A tyrosine on one strand of the target lay between an isoleucine-bearing patch and loops rich in acidic residues. The target was a ricin B lectin domain-containing protein from Tulasnella calospora MUT 4182, and the binder was a nanobody, numbered sequentially along its chain. All structures and binding effects described here were computed, not measured.

Target sequence: MKSTPALTAAAAAFFALGVKAAPADSQTCYTVHSGYFAVHPNGGNEGVTLNQNNQVVYGQPGTPIQVDFQACPTLLGNWPDEDIHIGRILVGSDCLTIDNPDSATEPYFASVAACSSDVTPSAGETWSYGNSDDRGVVYWRGSLDSYGHVGYIPKDSTGTPLTTADHLLEVGCDHECINFNIVAQLD

Starting nanobody: QVQLQESGGGLVQAGGSLRLSCTTSGLKLSIPLVSWFRQAPGEEREFVGAINIMLGKTDYADSVKGRFTISRDNAKNTFYLQMNSLKTEDTAVYYCAASEISGARKPERYDYWGQGTQVTVSS

Predicted complex (target, then binder):
Amino acid sequence: MKSTPALTAAAAAFFALGVKAAPADSQTCYTVHSGYFAVHPNGGNEGVTLNQNNQVVYGQPGTPIQVDFQACPTLLGNWPDEDIHIGRILVGSDCLTIDNPDSATEPYFASVAACSSDVTPSAGETWSYGNSDDRGVVYWRGSLDSYGHVGYIPKDSTGTPLTTADHLLEVGCDHECINFNIVAQLD
Amino acid sequence: QVQLQESGGGLVQAGGSLRLSCTTSGLKLSIPLVSWFRQAPGEEREFVGAINIMLGKTDYADSVKGRFTISRDNAKNTFYLQMNSLKTEDTAVYYCAASEISGARKPERYDYWGQGTQVTVSS
């Protein structure tokens, strides 16, 4: 019962230690938290939904998006805080993705599409998660030139999301942005 | 409940340096932005700089870039404003504040405030 172990790895001890090219063994992204993906105008968690093109919309009918946040070990870099994960967001077997991650100008837009990798998600699929009591605090990691904490753009002081005329949720942080939440229950 | 308390203010000569501290309790990752503001007599509160506590990124007003630096101690309960090359126009009451809104620079976006500490820069 040592279900501990996945230990693969210590170099020598495994007895007939084959020292070989050392592939990363447990580099696959893994789920650390699940719930509703939410915005929170006036402090109340509200879901977002998908239109017919799988684009993320706000204020529209539909099934609120439920997600698994997965930590991706290949992305940990220099952020070794137990409460912070960098990784991807699954919607079913697909990924929450920023469509235009390389745009020089905001806004950015999100959709649900096939995941690019189970190991190292592309920039548009890379999100940060911070554990905060009863919720996950989530940002899009941003383009390489951003501050690495891009949320949704507020329409006004209530924190209501800004949307296009077609109700697409606008992501960005050139001036201000608000984190997304992952929560067990919507309000 | 989030609490913020500034210290370290005082009188300093122009060209000198001073470090302010903001001791915090109750901060959470859902309140990601800790900022410094300042207010001279008869003026509105002015953004000085901010740090995002989740990712560690900093932002500064143009008037202080290159002279002021924000950092956080290893115990994660104190934030510092290191002020170098001080000018008489830096004279103000300095406040630390916290916000749930990233990128926020306007005082009305901040729900949590310290009591302030006076910095006076003499010529």

## Mutant 1: K28R+D59K

Binder K28, in CDR1, formed a salt bridge with target D133, while D59 in CDR2 only grazed target Y147. Predicted binding was far weaker than for the starting design. No reliable pose emerged, so the harm could not be assigned to either substitution.

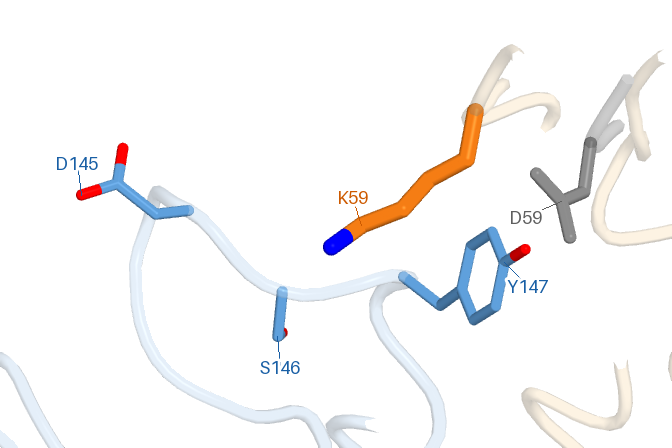
D59K near target D145, S146 and Y147, with the old side chain gray, the new one orange and target residues blue. Only one of the repeated predictions is pictured each time, with dashes for its possible hydrogen bonds; a bond that most other predictions lack is treated as absent in the text.

## Mutant 2: S102A

In CDR3, S102 hydrogen-bonded to target Y139, and its backbone paired with that of target C177. The alanine mutant was a poorer predicted binder. It kept the backbone bond and packed against Y139, but lacked the hydroxyl's hydrogen bond, which probably explained the decline. Binder M54 also lost contact with Y139.

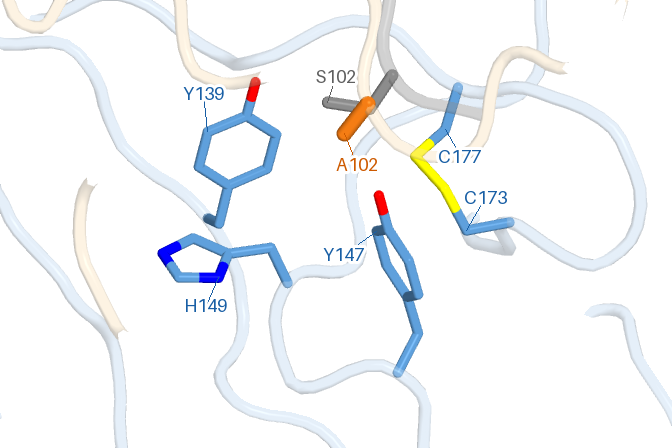
S102A with target Y139, H149 and C177.

## Mutant 3: L29V+N52D

L29 in CDR1 rested on target D83, I84 and G130, and N52 in CDR2 lay against target H149. The pair was predicted to destabilize the complex severely. Without a dependable pose, neither the shorter side chain nor the added negative charge could be singled out.

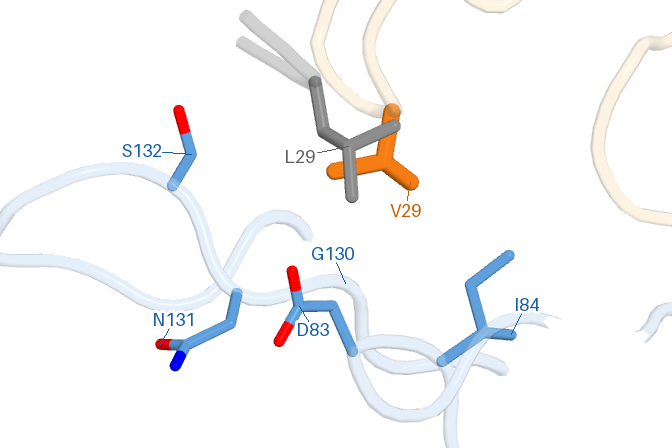
L29V with target D83, I84 and G130.

## Mutant 4: I101R

I101 in CDR3 packed against target E176 and I178. With arginine there, the design ranked far lower. The model could not place it confidently, leaving no contacts to explain the result.

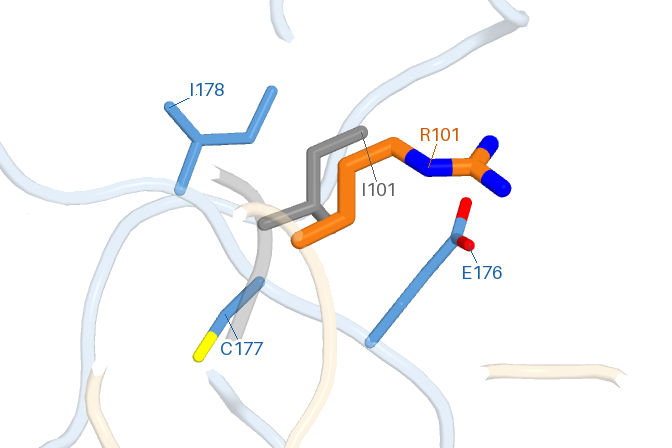
I101R with target E176, C177 and I178.

## Mutant 5: S30T

S30 in CDR1 hydrogen-bonded to target S132, in part through the backbone. Predicted binding was sharply reduced, and no trustworthy pose was found. Threonine keeps the hydroxyl but adds a methyl group, which may have been hard to accommodate.

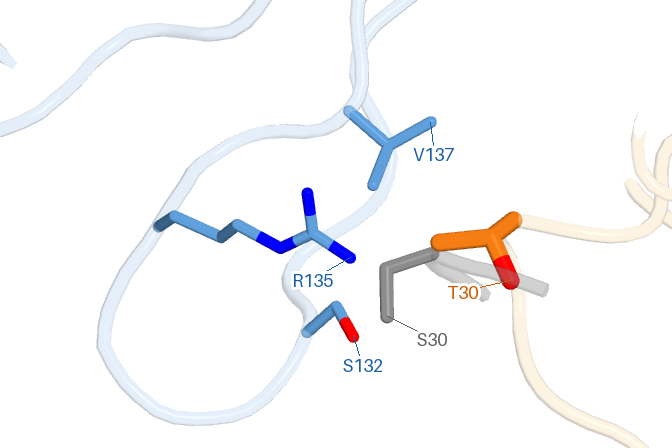
S30T with target S132, R135 and V137.

## Mutant 6: L33Q

L33 in CDR1 had no lasting contact with the target. Predicted binding was stronger, and this mutant became the running best. Q33 made no steady contact either, but binder L29 and M54 both gained packing against target V137. The effect was presumably indirect, perhaps a change in how the loops sat.

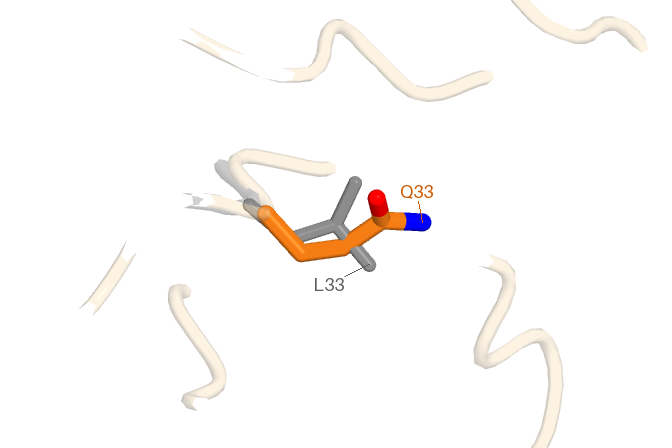
L33Q, with no target residue close enough to be drawn.

## Mutant 7: I101R

This substitution was now made alongside Q33, again replacing an isoleucine that lay against target E176 and I178. It was predicted to stabilize the complex and was carried forward.

R101 kept that packing, reached target P154, formed a salt bridge with E176 and hydrogen-bonded to the backbones of D156 and S157. Binder S30 gained a hydrogen bond to target R135, while S102 lost its packing on C177. A long, positive side chain seemed suited to these acidic loops. Since the same substitution had fared badly with L33, its benefit apparently depended on the rest of the binder.

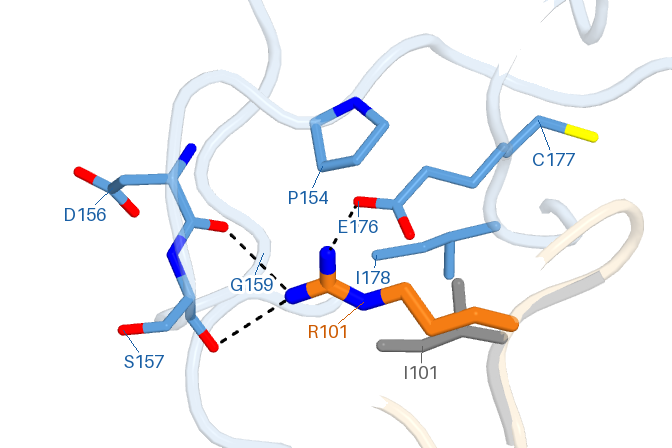
I101R with target P154, D156, S157, E176 and I178.

## Mutant 8: L29N+L55F

In the running best, L29 touched target G130 and V137, and L55 in CDR2 touched target W79, G148 and H149. The double mutant was a much poorer predicted binder.

N29 lay against G130 and N131 and hydrogen-bonded to the N131 backbone, while F55 sat on I86, R141 and G148. Binder P32 and Q33 picked up contacts, but the K28 salt bridge to target D133, the S30 bond to R135 and M54 packing on Y129 were lost. Replacing both leucines seemed to shift the interface, though their separate effects were unknown.

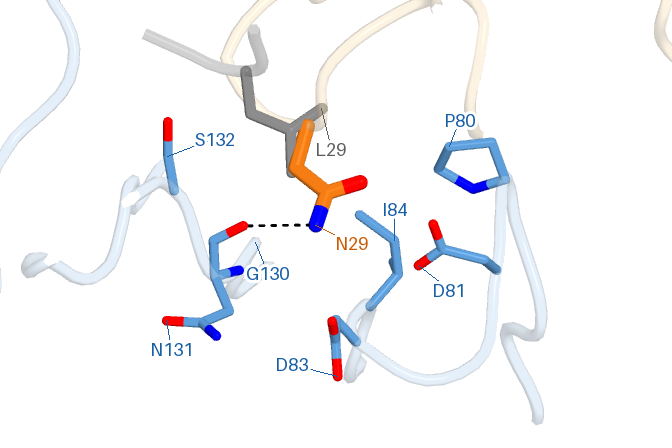
L29N with target I84, G130 and N131.

## Mutant 9: S30T

Here S30 was hydrogen-bonded to target R135. The threonine version ranked lower than the running best. T30 only brushed S132, R135 and V137, suggesting that the branched side chain could not position its hydroxyl as serine had.

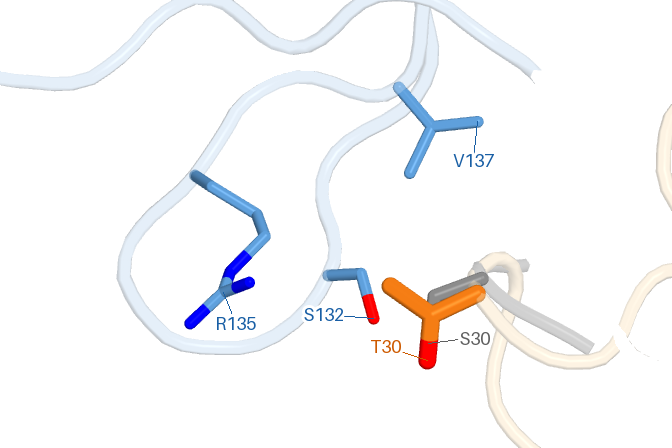
S30T beside target S132, R135 and V137.

## Mutant 10: I53M+M54I

In CDR2, I53 had only marginal contact with target I84, whereas M54 spread across I84, S128, Y129 and Y139. Swapping them made predicted binding far weaker, with no credible pose. A branched isoleucine may have lacked methionine's reach across these strands, but I53M could also have contributed.

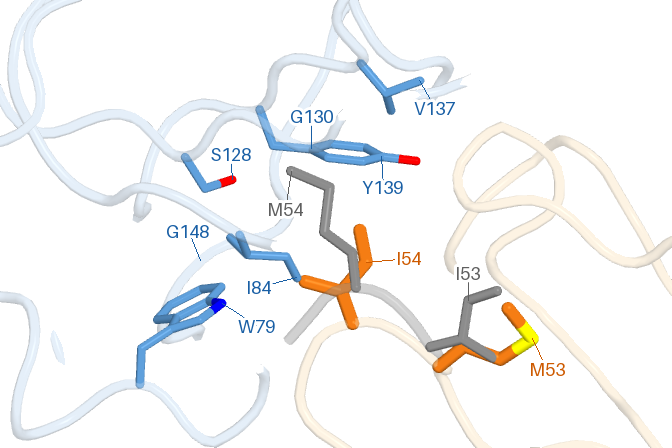
I53M+M54I with target I84, S128, V137 and Y139.

## Mutant 11: K57S+T58F

K57 in CDR2 packed against target Y147, which T58 scarcely reached. Predicted binding was improved, and both substitutions joined Q33 and R101 in the running best.

Neither new residue touched the target steadily. Binder L29 gained packing on target I84, and L55 on Y139. Meanwhile N52 left H149, L55 left W79, and R101 lost its bond to the D156 backbone. The binder may have settled better onto the strands, but these exchanges did not clearly explain the gain, and neither substitution was tested alone.

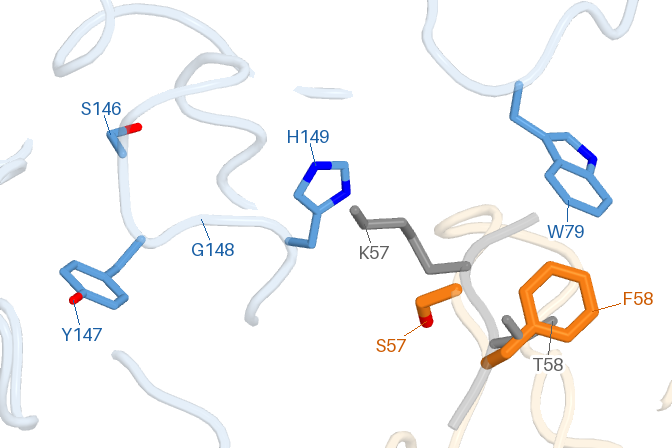
K57S+T58F near target W79, Y147 and H149.

## Mutant 12: S30T+S102A

S30 now hydrogen-bonded to target S132. S102 hydrogen-bonded to target Y139, packed against Y139 and C177, and paired with the C177 backbone. Together the substitutions were predicted to destabilize the complex greatly.

T30 was left skimming S132, R135 and V137. A102 retained the backbone pairing and Y139 packing, but not the bond to Y139. Losing both serines' hydrogen bonds probably compounded the cost each substitution had shown alone.

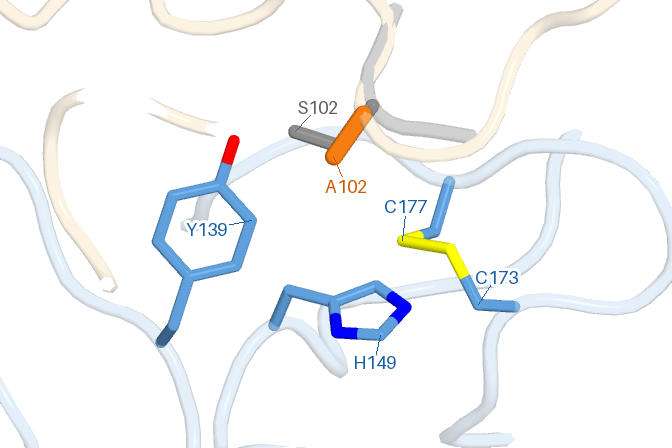
S102A with target Y139, H149, C173 and C177.

## Mutant 13: A104R

A104 in CDR3 sat at the fringe of target H175 and E176. The arginine mutant ranked far below the running best. It yielded no reliable pose, so the cause was unclear, but a nearby glutamate was evidently not enough to favor arginine.

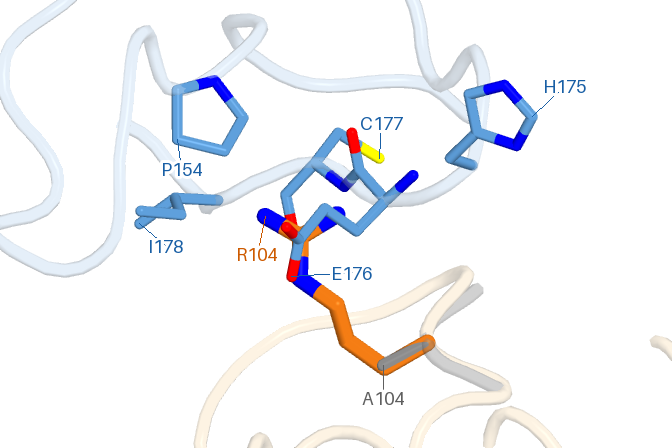
A104R laid onto the earlier design's pose, near target H175 and E176.

## Mutant 14: R101Y+S102F

R101 formed a salt bridge with target E176, bonded to the S157 backbone and packed on I178, while S102 engaged target Y139 and C177. Predicted binding was greatly reduced.

Y101 packed against P154, E176 and I178, and F102 against Y139, H149, C173 and C177, keeping the backbone pairing. Binder S30 gained a backbone bond to target S132, and M54 lost I84. Aromatic packing apparently could not replace the salt bridge and side-chain hydrogen bonds, although the two substitutions were not separated.

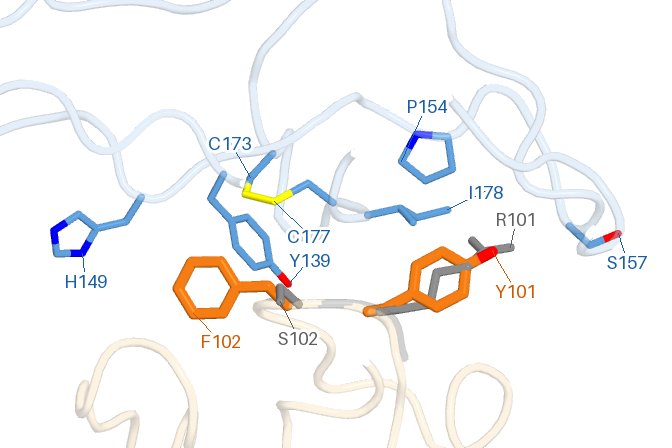
R101Y+S102F with target Y139, H149, P154, C177 and I178.

## Mutant 15: S30T

This substitution was made alone on the running best, where S30 bonded to target S132. Predicted binding was weaker. T30 again made only glancing contact with S132, R135 and V137, consistent with a preference for the smaller serine.

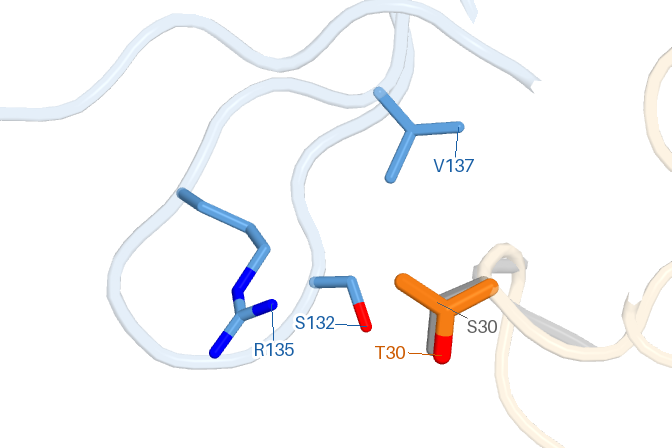
S30T near target S132, R135 and V137.

## Mutant 16: S102A

S102 still held its hydrogen bond to target Y139 and its packing and backbone pairing with C177. Alanine gave a poorer predicted binder. The backbone pairing survived, A102 packed on Y139, and binder L29 gained contact with target D83. The missing hydroxyl was again the likeliest cause.

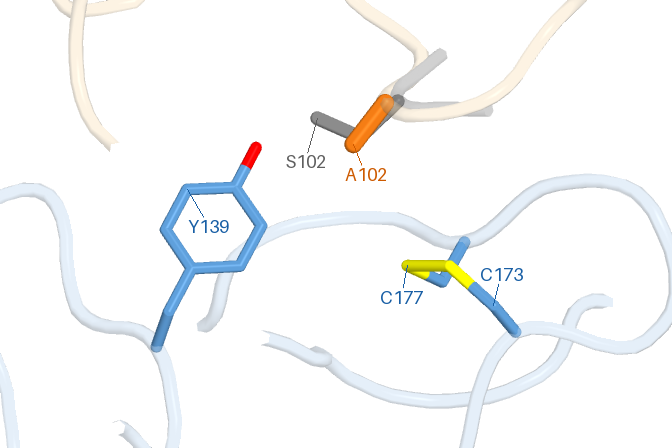
S102A with target Y139, C173 and C177.

## What the predictions favored

The best design overall was mutant 11, carrying L33Q+K57S+T58F+I101R. It ranked far higher than the start, and its interface was modelled with confidence.

Final nanobody: QVQLQESGGGLVQAGGSLRLSCTTSGLKLSIPQVSWFRQAPGEEREFVGAINIMLGSFDYADSVKGRFTISRDNAKNTFYLQMNSLKTEDTAVYYCAASERSGARKPERYDYWGQGTQVTVSS

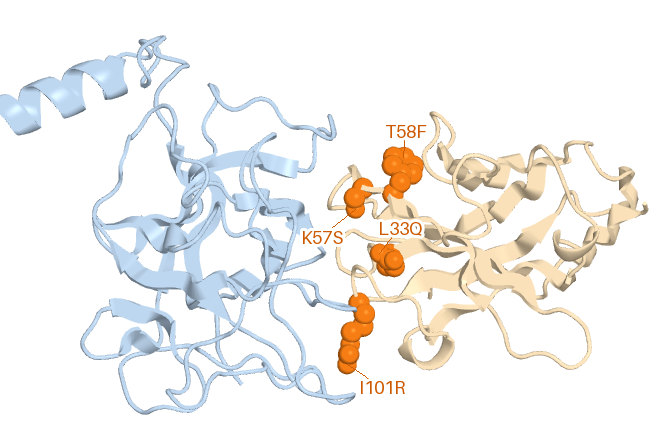
The whole final complex, with the target pale blue, the binder pale orange and side chains that differ from the start as orange spheres.

The predictions favored hydrophobic side chains over the target's strands. Binder M54 covered I84, S128, Y129, G130, V137 and Y139, flanked by L29 on I84 and G130 and by L55 on Y139 and H149. Every mutant altering these binder residues ranked far lower, though each carried a second substitution.

Small hydroxyl side chains were favored at binder positions 30 and 102, bonding to target S132 and Y139, with the backbone at 102 pairing with C177. Positive side chains met the surrounding acids: binder K28 with target D133, framework K76 with D81, and R101 and R109 with E176. K76 and R109 were never varied, and R101 helped only once Q33 was present. Q33 and the S57 and F58 pair were favored without steady target contacts of their own.

The predictions argued against threonine at 30, alanine at 102, aromatics at 101 and 102 together, and arginine at 104.